# Side-chain replacements in a minibinder against ribonuclease VapC

VapC is a bacterial ribonuclease, the toxin of the VapBC toxin–antitoxin system. The site considered here was mostly helical, combining aliphatic and aromatic side chains with polar and charged neighbours. All structures and binding effects below were computed, and none is an experimental measurement.

Target sequence: MKGWLLDTNVISELRKKNCHPAVKAWADRQSPTSFYLSTITMAEIRFGIEKAEDEAFRQELNQWLDQVLRPWFGDRLLGVDEDVILQWRWLVEKGRKQNYTFSQPDLFIAAIAVVHDLCVVTRNVGDFEKSGVPVFNPFLFAQ

Starting minibinder, 89 residues: SEVLTDSEQRVLDTLRDLFSGESPNLDELASIFVLAEKDPDKLKRLADRAMEHATDPKAAQYRDAVHRFADGELSFDELLEAIREIRAQ

Folding the sequences together gives this model.
């Protein structure tokens, strides 16, 4: 396993001053270079910022995202290329065979994880279980 | 006194918290990393400035680790490991 692909809930938690103790304990045991982010999750974060009512606050948060968070992840910010799309297509077929419909953002996250040999880190492991991707819930981490 | 951008002020506040024994969150770690890449001498100056109000007896060790990181003697991973080791003392 190459590293950890963080979902929106997990990265949001790690950004808090008062982070959930189990999540913090888990994260403190990891190398920060083992943390990966998808462009899908980055877009979800940006969408959340764009919903804020105060324009100056939105501009400040977008500037932070682009000048601090994005450069921090660097090459560990993973996009959707042809290999990921092919893997996504196979996961769609897997879901069809199980009569299960995945959320499309979740399915692309799972496809990225498969292509890059990553474990999905999420509070909602059930959203990923039928995909067969490795999944871990840090909110249940035992110290 | 030096006028700081919002992100530079956040780094100063983070360093003050670190030198008082608090653990940085992801945004705070990212801010240190980005400032070190953009202006490592400023990161060193902010670390020195943060020491003026330090309450943790380990503060000098944290400051020295930040200086070594800014000087390129430590990678970012090595900085974080050094912080963990100092805290565990």
């Amino acid at each position: 396993m190459k590293g950890w692909l963080l979902d929106t809930n997990v990265i949001s938690e790690l950004r808090k001053k008062n982070c959930h103790p189990a999540v913090k304990a888990w994260a403190d045991r990891q190398s920060p270079t083992s943390f990966y982010l998808s462009t899908i999750t980055m877009a979800e974060i940006r969408f959340g910022i764009e919903k804020a009512e105060d324009e100056a606050f939105r501009q400040e948060l977008n500037q932070w995202l682009d000048q601090v968070l994005r450069p921090w992840f660097g090459d560990r910010l993973l996009g959707v290329d042809e290999d990921v799309i092919l893997q996504w297509r196979w996961l769609v077929e897997k879901g069809r065979k199980q009569n299960y419909t995945f959320s499309q953002p979740d399915l692309f996250i799972a496809a990225i994880a498969v292509v890059h040999d990553l474990c999905v880190v999420t509070r909602n492991v059930g959203d990923f279980e039928k995909s067969g991707v490795p999944v871990f819930n840090p909110f249940l981490f035992a110290q | 006194s030096e006028v700081l951008t919002d992100s530079e002020q956040r780094v100063l506040d983070t360093l003050r918290d670190l030198f008082s024994g608090e653990s940085p969150n992801l945004d705070e770690l990212a801010s240190i990393f980005v400032l070190a890449e953009k202006d490592p001498d400023k990161l060193k100056r902010l670390a020195d400035r943060a020491m003026e109000h330090a309450t943790d007896p380990k503060a000098a060790q944290y400051r020295d680790a930040v200086h070594r990181f800014a000087d390129g003697e430590l990678s970012f991973d090595e900085l974080l490991e050094a912080i963990r080791e100092i805290r565990a003392q």

In the starting model, binder helix 2 lay against target I11, L14, R15, W64, V68 and W72, while helix 5 met target S31, P32 and T33. Each trial altered the parent sequence, meaning the best design so far, and was compared with it. Replacements always refer to the binder.

## Trial 1: N25A+R84E

Predicted binding after N25A+R84E was greatly reduced. Binder N25, in the loop before helix 2, had hydrogen-bonded to the backbone of target R15 and K16, which an alanine side chain cannot do. Binder R84, on helix 5, had only grazed target P32. The variant could not be placed reliably, so blaming the lost amide remained an inference.

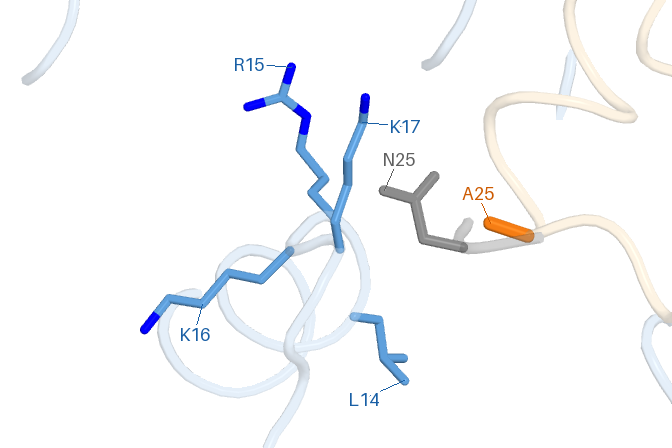
N25A beside target L14, R15, K16 and K17, with the old side chain gray, the new one orange and target residues blue. The close-ups each come from a single predicted structure, whose polar contacts are dashed; the text goes by what most predictions agree on, which may be fewer bonds.

## Trial 2: L26T+L80K

The L26T+L80K variant gave a large loss of predicted affinity. Binder L26, on helix 2, had rested against target I11, L14 and W72, and binder L80, on helix 5, against target P32. No dependable arrangement emerged, possibly because both nonpolar contacts received more polar side chains.

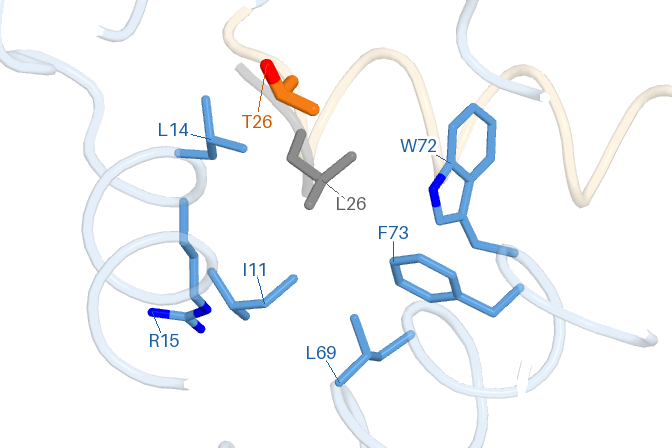
L26T among target I11, L14 and W72.

## Trial 3: N25R+D27A

Engineered into the parent sequence, N25R+D27A sharply loosened modelled binding. Alanine removed the carboxylate with which binder D27, on helix 2, had paired with target R15. Arginine replaced the loop's hydrogen-bonding amide with a positive charge near target R15 and K16. Either could have hurt, but the new geometry was uncertain.

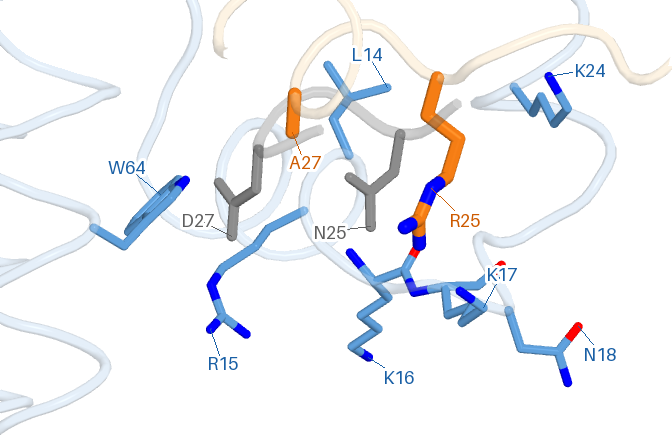
N25R+D27A near target R15, K16 and W64.

## Trial 4: S7F+L26E

The S7F+L26E mutant was expected to bind far less avidly than the parent sequence. Binder S7, on helix 1, had made no persistent contact, whereas L26E introduced charge where leucine had met target I11, L14 and W72. The cost of burying a carboxylate was a plausible cause, though no trustworthy complex was obtained.

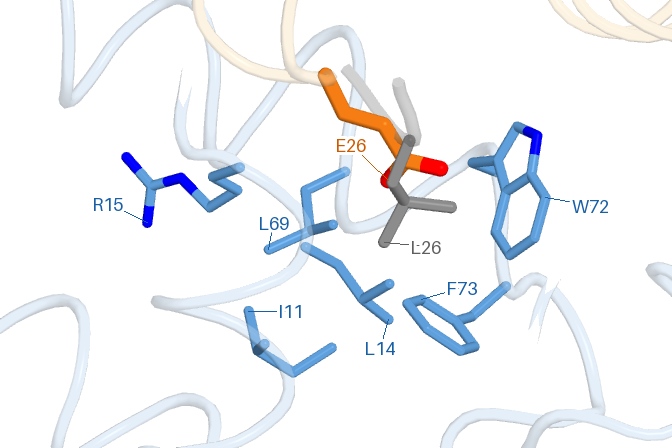
L26E facing target I11, L14 and W72.

## Trial 5: D27F+L80A

The complex bearing D27F+L80A was predicted to be much tighter. Binder position 27 gave up its salt bridge to target R15, but the new ring still touched target R15 and W64 and also reached I11, L14, L69 and F73. Binder A80 kept the contact with target P32.

Nearby, binder L26 lost its packing on target I11 and its backbone hydrogen bond with L14, and met F35. Binder V34 gained target P71, and the backbone of binder P24 bonded to target K24. Covering a hydrophobic patch with an aromatic ring probably outweighed the lost ion pair, although neither replacement was tested alone. Both entered the parent sequence.

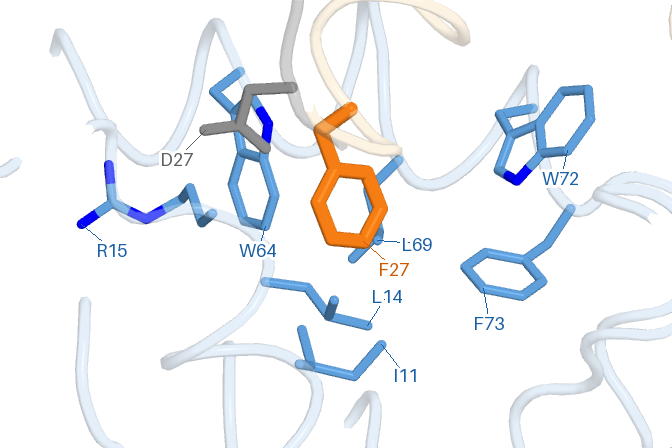
D27F among target I11, L14, R15, W64, L69 and F73.

## Trial 6: F33I+R84Q

F33I+R84Q was computed to be a strongly affinity-reducing change. Binder F33, on helix 2, had leaned on target W72, while binder R84 now hydrogen-bonded to the backbone of target D28. Isoleucine lacks an aromatic face and glutamine has less reach than arginine, but the variant's placement was too doubtful to confirm either explanation.

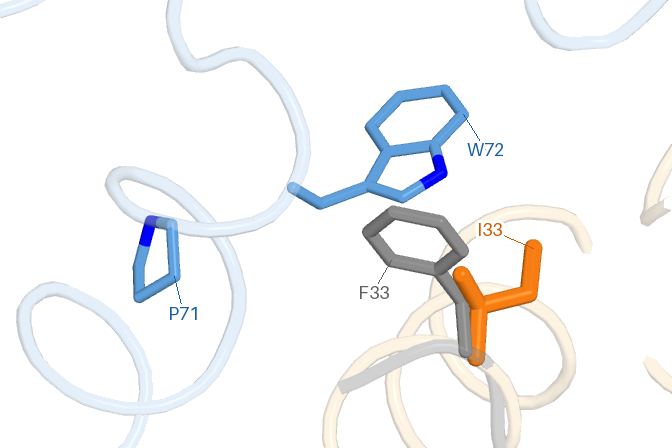
F33I beside target P71 and W72.

## Trial 7: F27M+D77S

Modelled binding after F27M+D77S fell steeply. Methionine retained target R15, W64 and L69 but lost I11, L14 and F73. On binder helix 5, serine still hydrogen-bonded to target S31 and T33, yet lacked the aspartate's packing on T33 and its bond to that residue's backbone. Thinner contact at both sites probably contributed.

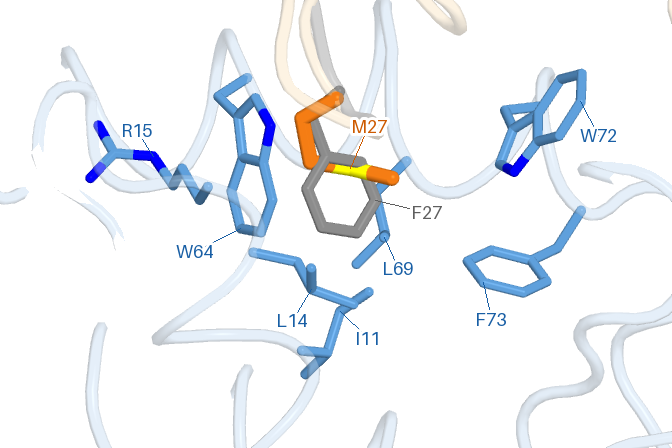
F27M with target I11, L14, R15, W64, L69 and F73.

## Trial 8: D6G+S7N

The D6G+S7N variant yielded roughly equal predicted affinity. Binder position 6 only brushed the target before and after, while asparagine at 7 gave up serine's hydrogen bond to target Q67 for glancing contact with Q67 and V68. This edge of helix 1 appeared to matter little, and the parent sequence was kept.

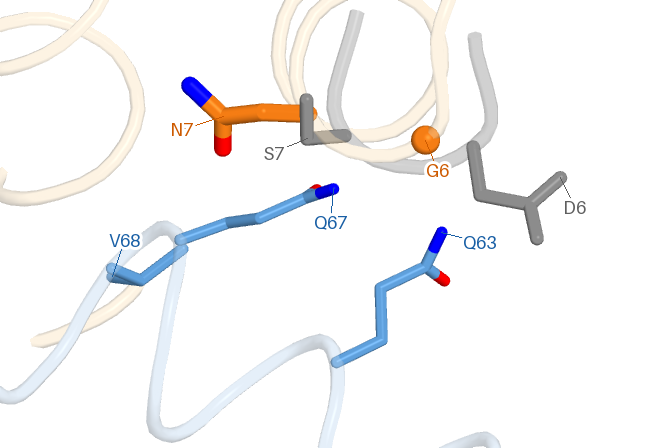
D6G+S7N near target Q63, Q67 and V68.

## Trial 9: E37Q+D77E

Introduced into the parent sequence, E37Q+D77E loosened predicted binding. Binder position 37 had no lasting target contact in either form. Glutamate at 77 kept hydrogen bonds to target S31 and T33 but lost the one to the T33 backbone, and binder R84 lost its bond to target D28. The charge at 77 being unchanged, the extra methylene may have spoiled the fit.

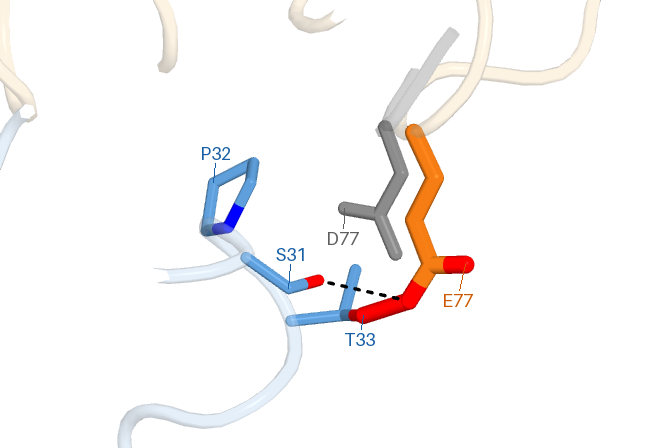
D77E against target S31, P32 and T33.

## Trial 10: L26P+F27Y

The L26P+F27Y mutant was predicted to bind much less avidly. Proline replaced the leucine touching target F35 and restricted the backbone at the start of helix 2. Tyrosine added a hydroxyl to a ring that had occupied largely nonpolar surroundings. Both were plausible liabilities, and the variant found no well-defined position on the target.

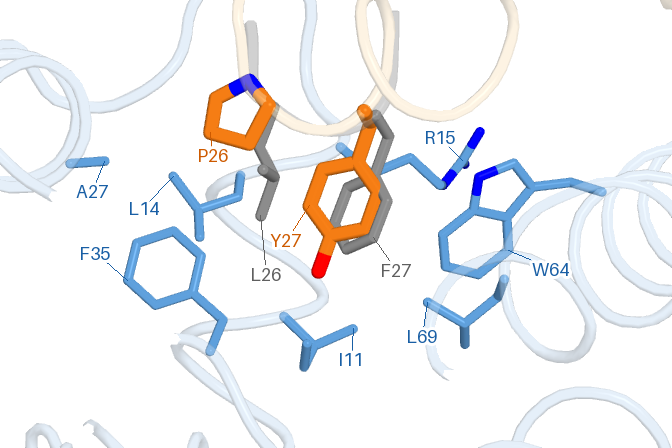
L26P+F27Y near target I11, L14, F35 and W64.

## Trial 11: N25A+D77E

The modelled complex bearing N25A+D77E was far looser. Binder N25 had hydrogen-bonded to the backbone of target L14 and K16, whereas alanine scarcely reached L14. The backbone bonds to target T33 and D28 disappeared as in trial 9. The larger penalty here suggested that the loop asparagine made a contribution of its own.

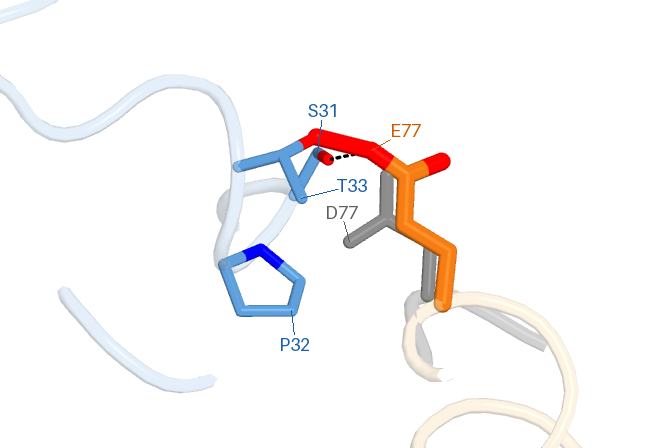
D77E alongside target S31, P32 and T33.

## Trial 12: F76K+A80T

F76K+A80T was a markedly affinity-reducing change in the prediction. On helix 5, lysine kept the phenylalanine's contact with target W72 but lost P32. Threonine still touched target P32, while binder D77 lost its bond to the target T33 backbone. Either a charge at 76 or a branched side chain at 80 might have unsettled this helix.

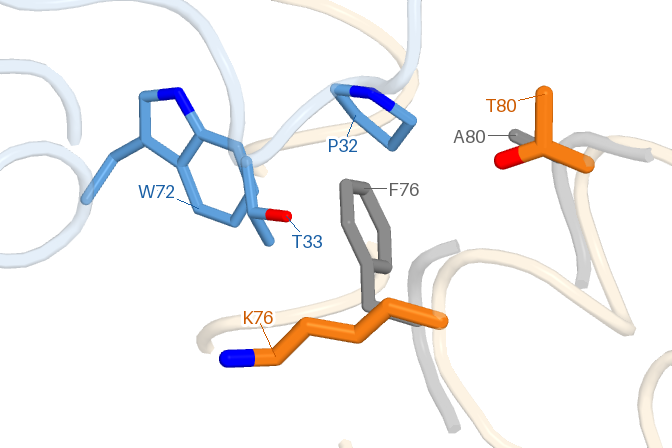
F76K+A80T beside target P32, T33 and W72.

## Trial 13: L18R+F27M

Computed binding after L18R+F27M was much weaker. Binder position 18, on helix 1, made no steady target contact before or after, and methionine this time retained all the ring's partners except target F73. The contacts hardly explained so large a loss. Methionine may have filled the patch less well, or arginine may have disturbed the binder's own fold.

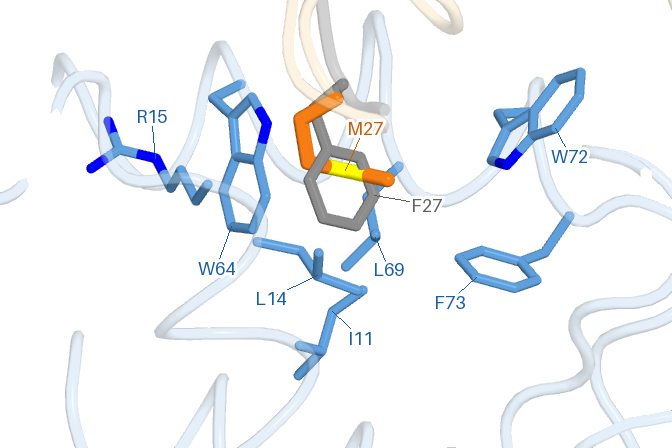
F27M among target I11, L14, W64, L69 and F73.

## Trial 14: F76W+R84H

The F76W+R84H variant brought a large drop in predicted affinity. Tryptophan added bulk where phenylalanine had met target P32 and W72, and histidine was perhaps too short to preserve arginine's bond to the target D28 backbone. With no reliable complex, both explanations stayed tentative.

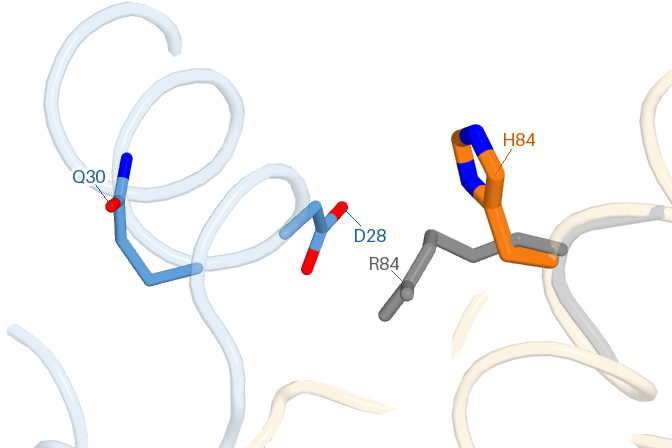
R84H near target D28 and Q30, with the variant superimposed on the earlier design's pose.

## Trial 15: N25Q+D77P

Built into the parent sequence, N25Q+D77P greatly weakened predicted binding. Glutamine lengthened the side chain that had bonded to the backbone of target L14 and K16. Proline removed the carboxylate serving target S31 and T33 and may have distorted helix 5. The resulting contacts could not be established.

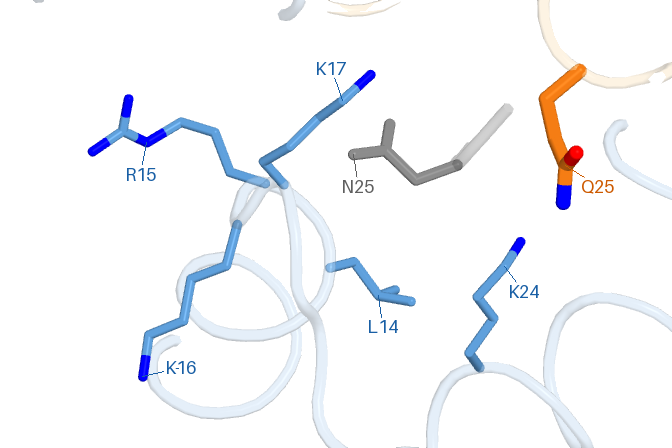
N25Q near target L14, R15 and K16, with the variant overlaid on the earlier design's pose.

## Trial 16: S20D+A80R

The S20D+A80R mutant was expected to bind less avidly. Binder position 20, on helix 1, remained without a steady partner. Arginine kept target P32, formed a salt bridge with D28 and bonded to the backbone of A27 and Q30. However, binder D77 lost its packing and backbone bond at target T33, and binder P24 its bond to target K24. The new interactions apparently did not repay those losses.

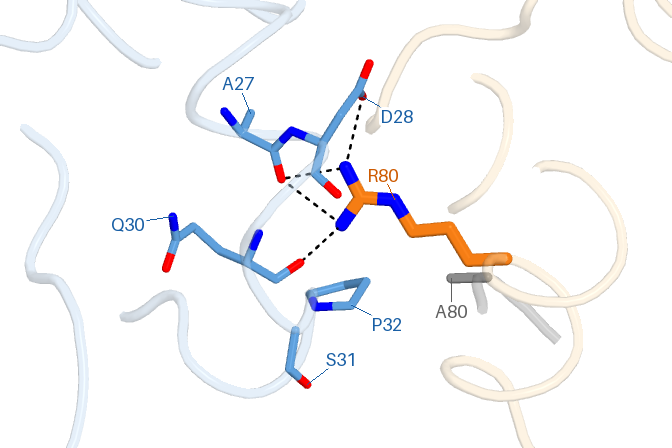
A80R with target A27, D28, Q30 and P32.

## Trial 17: S23K+F76Q

The complex bearing S23K+F76Q was predicted to be tighter. In the binder loop, lysine exchanged serine's hydrogen bond to target K24 for a salt bridge with target D28. Glutamine exchanged packing on target P32 and W72 for contact with T33 and a hydrogen bond to W72.

Binder F27 and V34 also gained target W72, and binder F33 reached target P32. Against this, binder D17, P24 and N25 lost polar links to target K17, K24 and K16, respectively. The new ion pair and fuller enclosure of the target tryptophan may both have helped, and the two replacements were carried forward together.

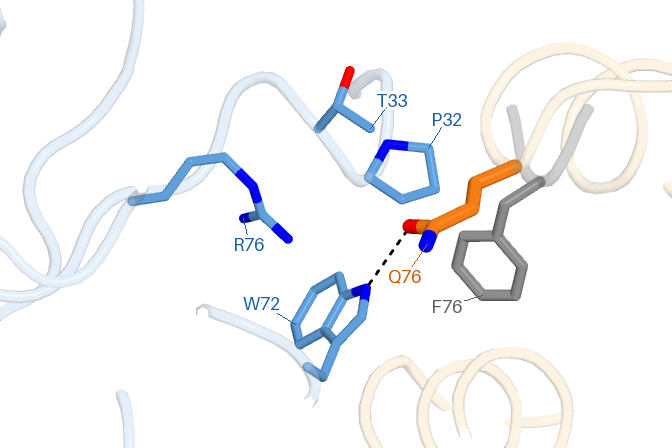
F76Q beside target P32, T33 and W72.

## The final design and the target's preferences

The best design combined S23K+D27F+F76Q+L80A. It had a confidently modelled interface and was predicted to bind far better than the start.

Final sequence: SEVLTDSEQRVLDTLRDLFSGEKPNLFELASIFVLAEKDPDKLKRLADRAMEHATDPKAAQYRDAVHRFADGELSQDELAEAIREIRAQ

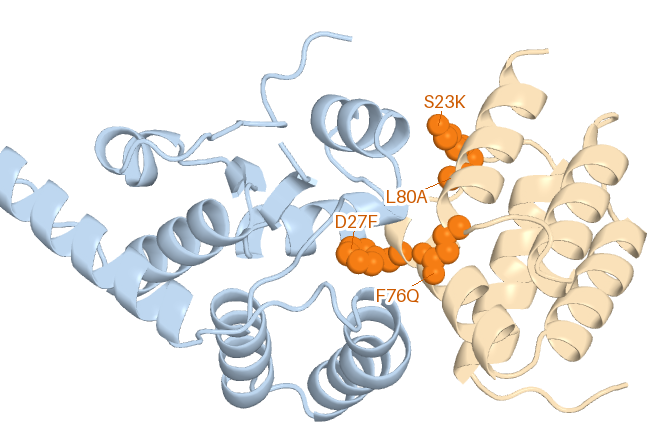
The whole final complex, with the target pale blue, the binder pale orange and side chains that differ from the start as orange spheres.

The predictions favored a nonpolar face on binder helix 2. Phenylalanine at 27 covered the target patch around I11, L14, W64 and L69, while binder L26, A30, F33 and V34 gathered around target W72. On helix 5, they favored a neutral amide at 76 for target W72, aspartate at 77 for target S31 and T33, and a small alanine at 80 against target P32. Binder K23 and R84 supplied long, basic side chains for target D28, and asparagine remained preferred at binder position 25. Binder positions 6 and 7 tolerated the small polar and glycine replacements tried.

Because replacements came in pairs, the cautions were provisional. The predictions disfavored variants with polar residues or proline at binder position 26, methionine or tyrosine at 27, isoleucine at 33, lysine or tryptophan at 76, or threonine or a basic residue at 80, as well as every tested departure from binder N25, D77 and R84.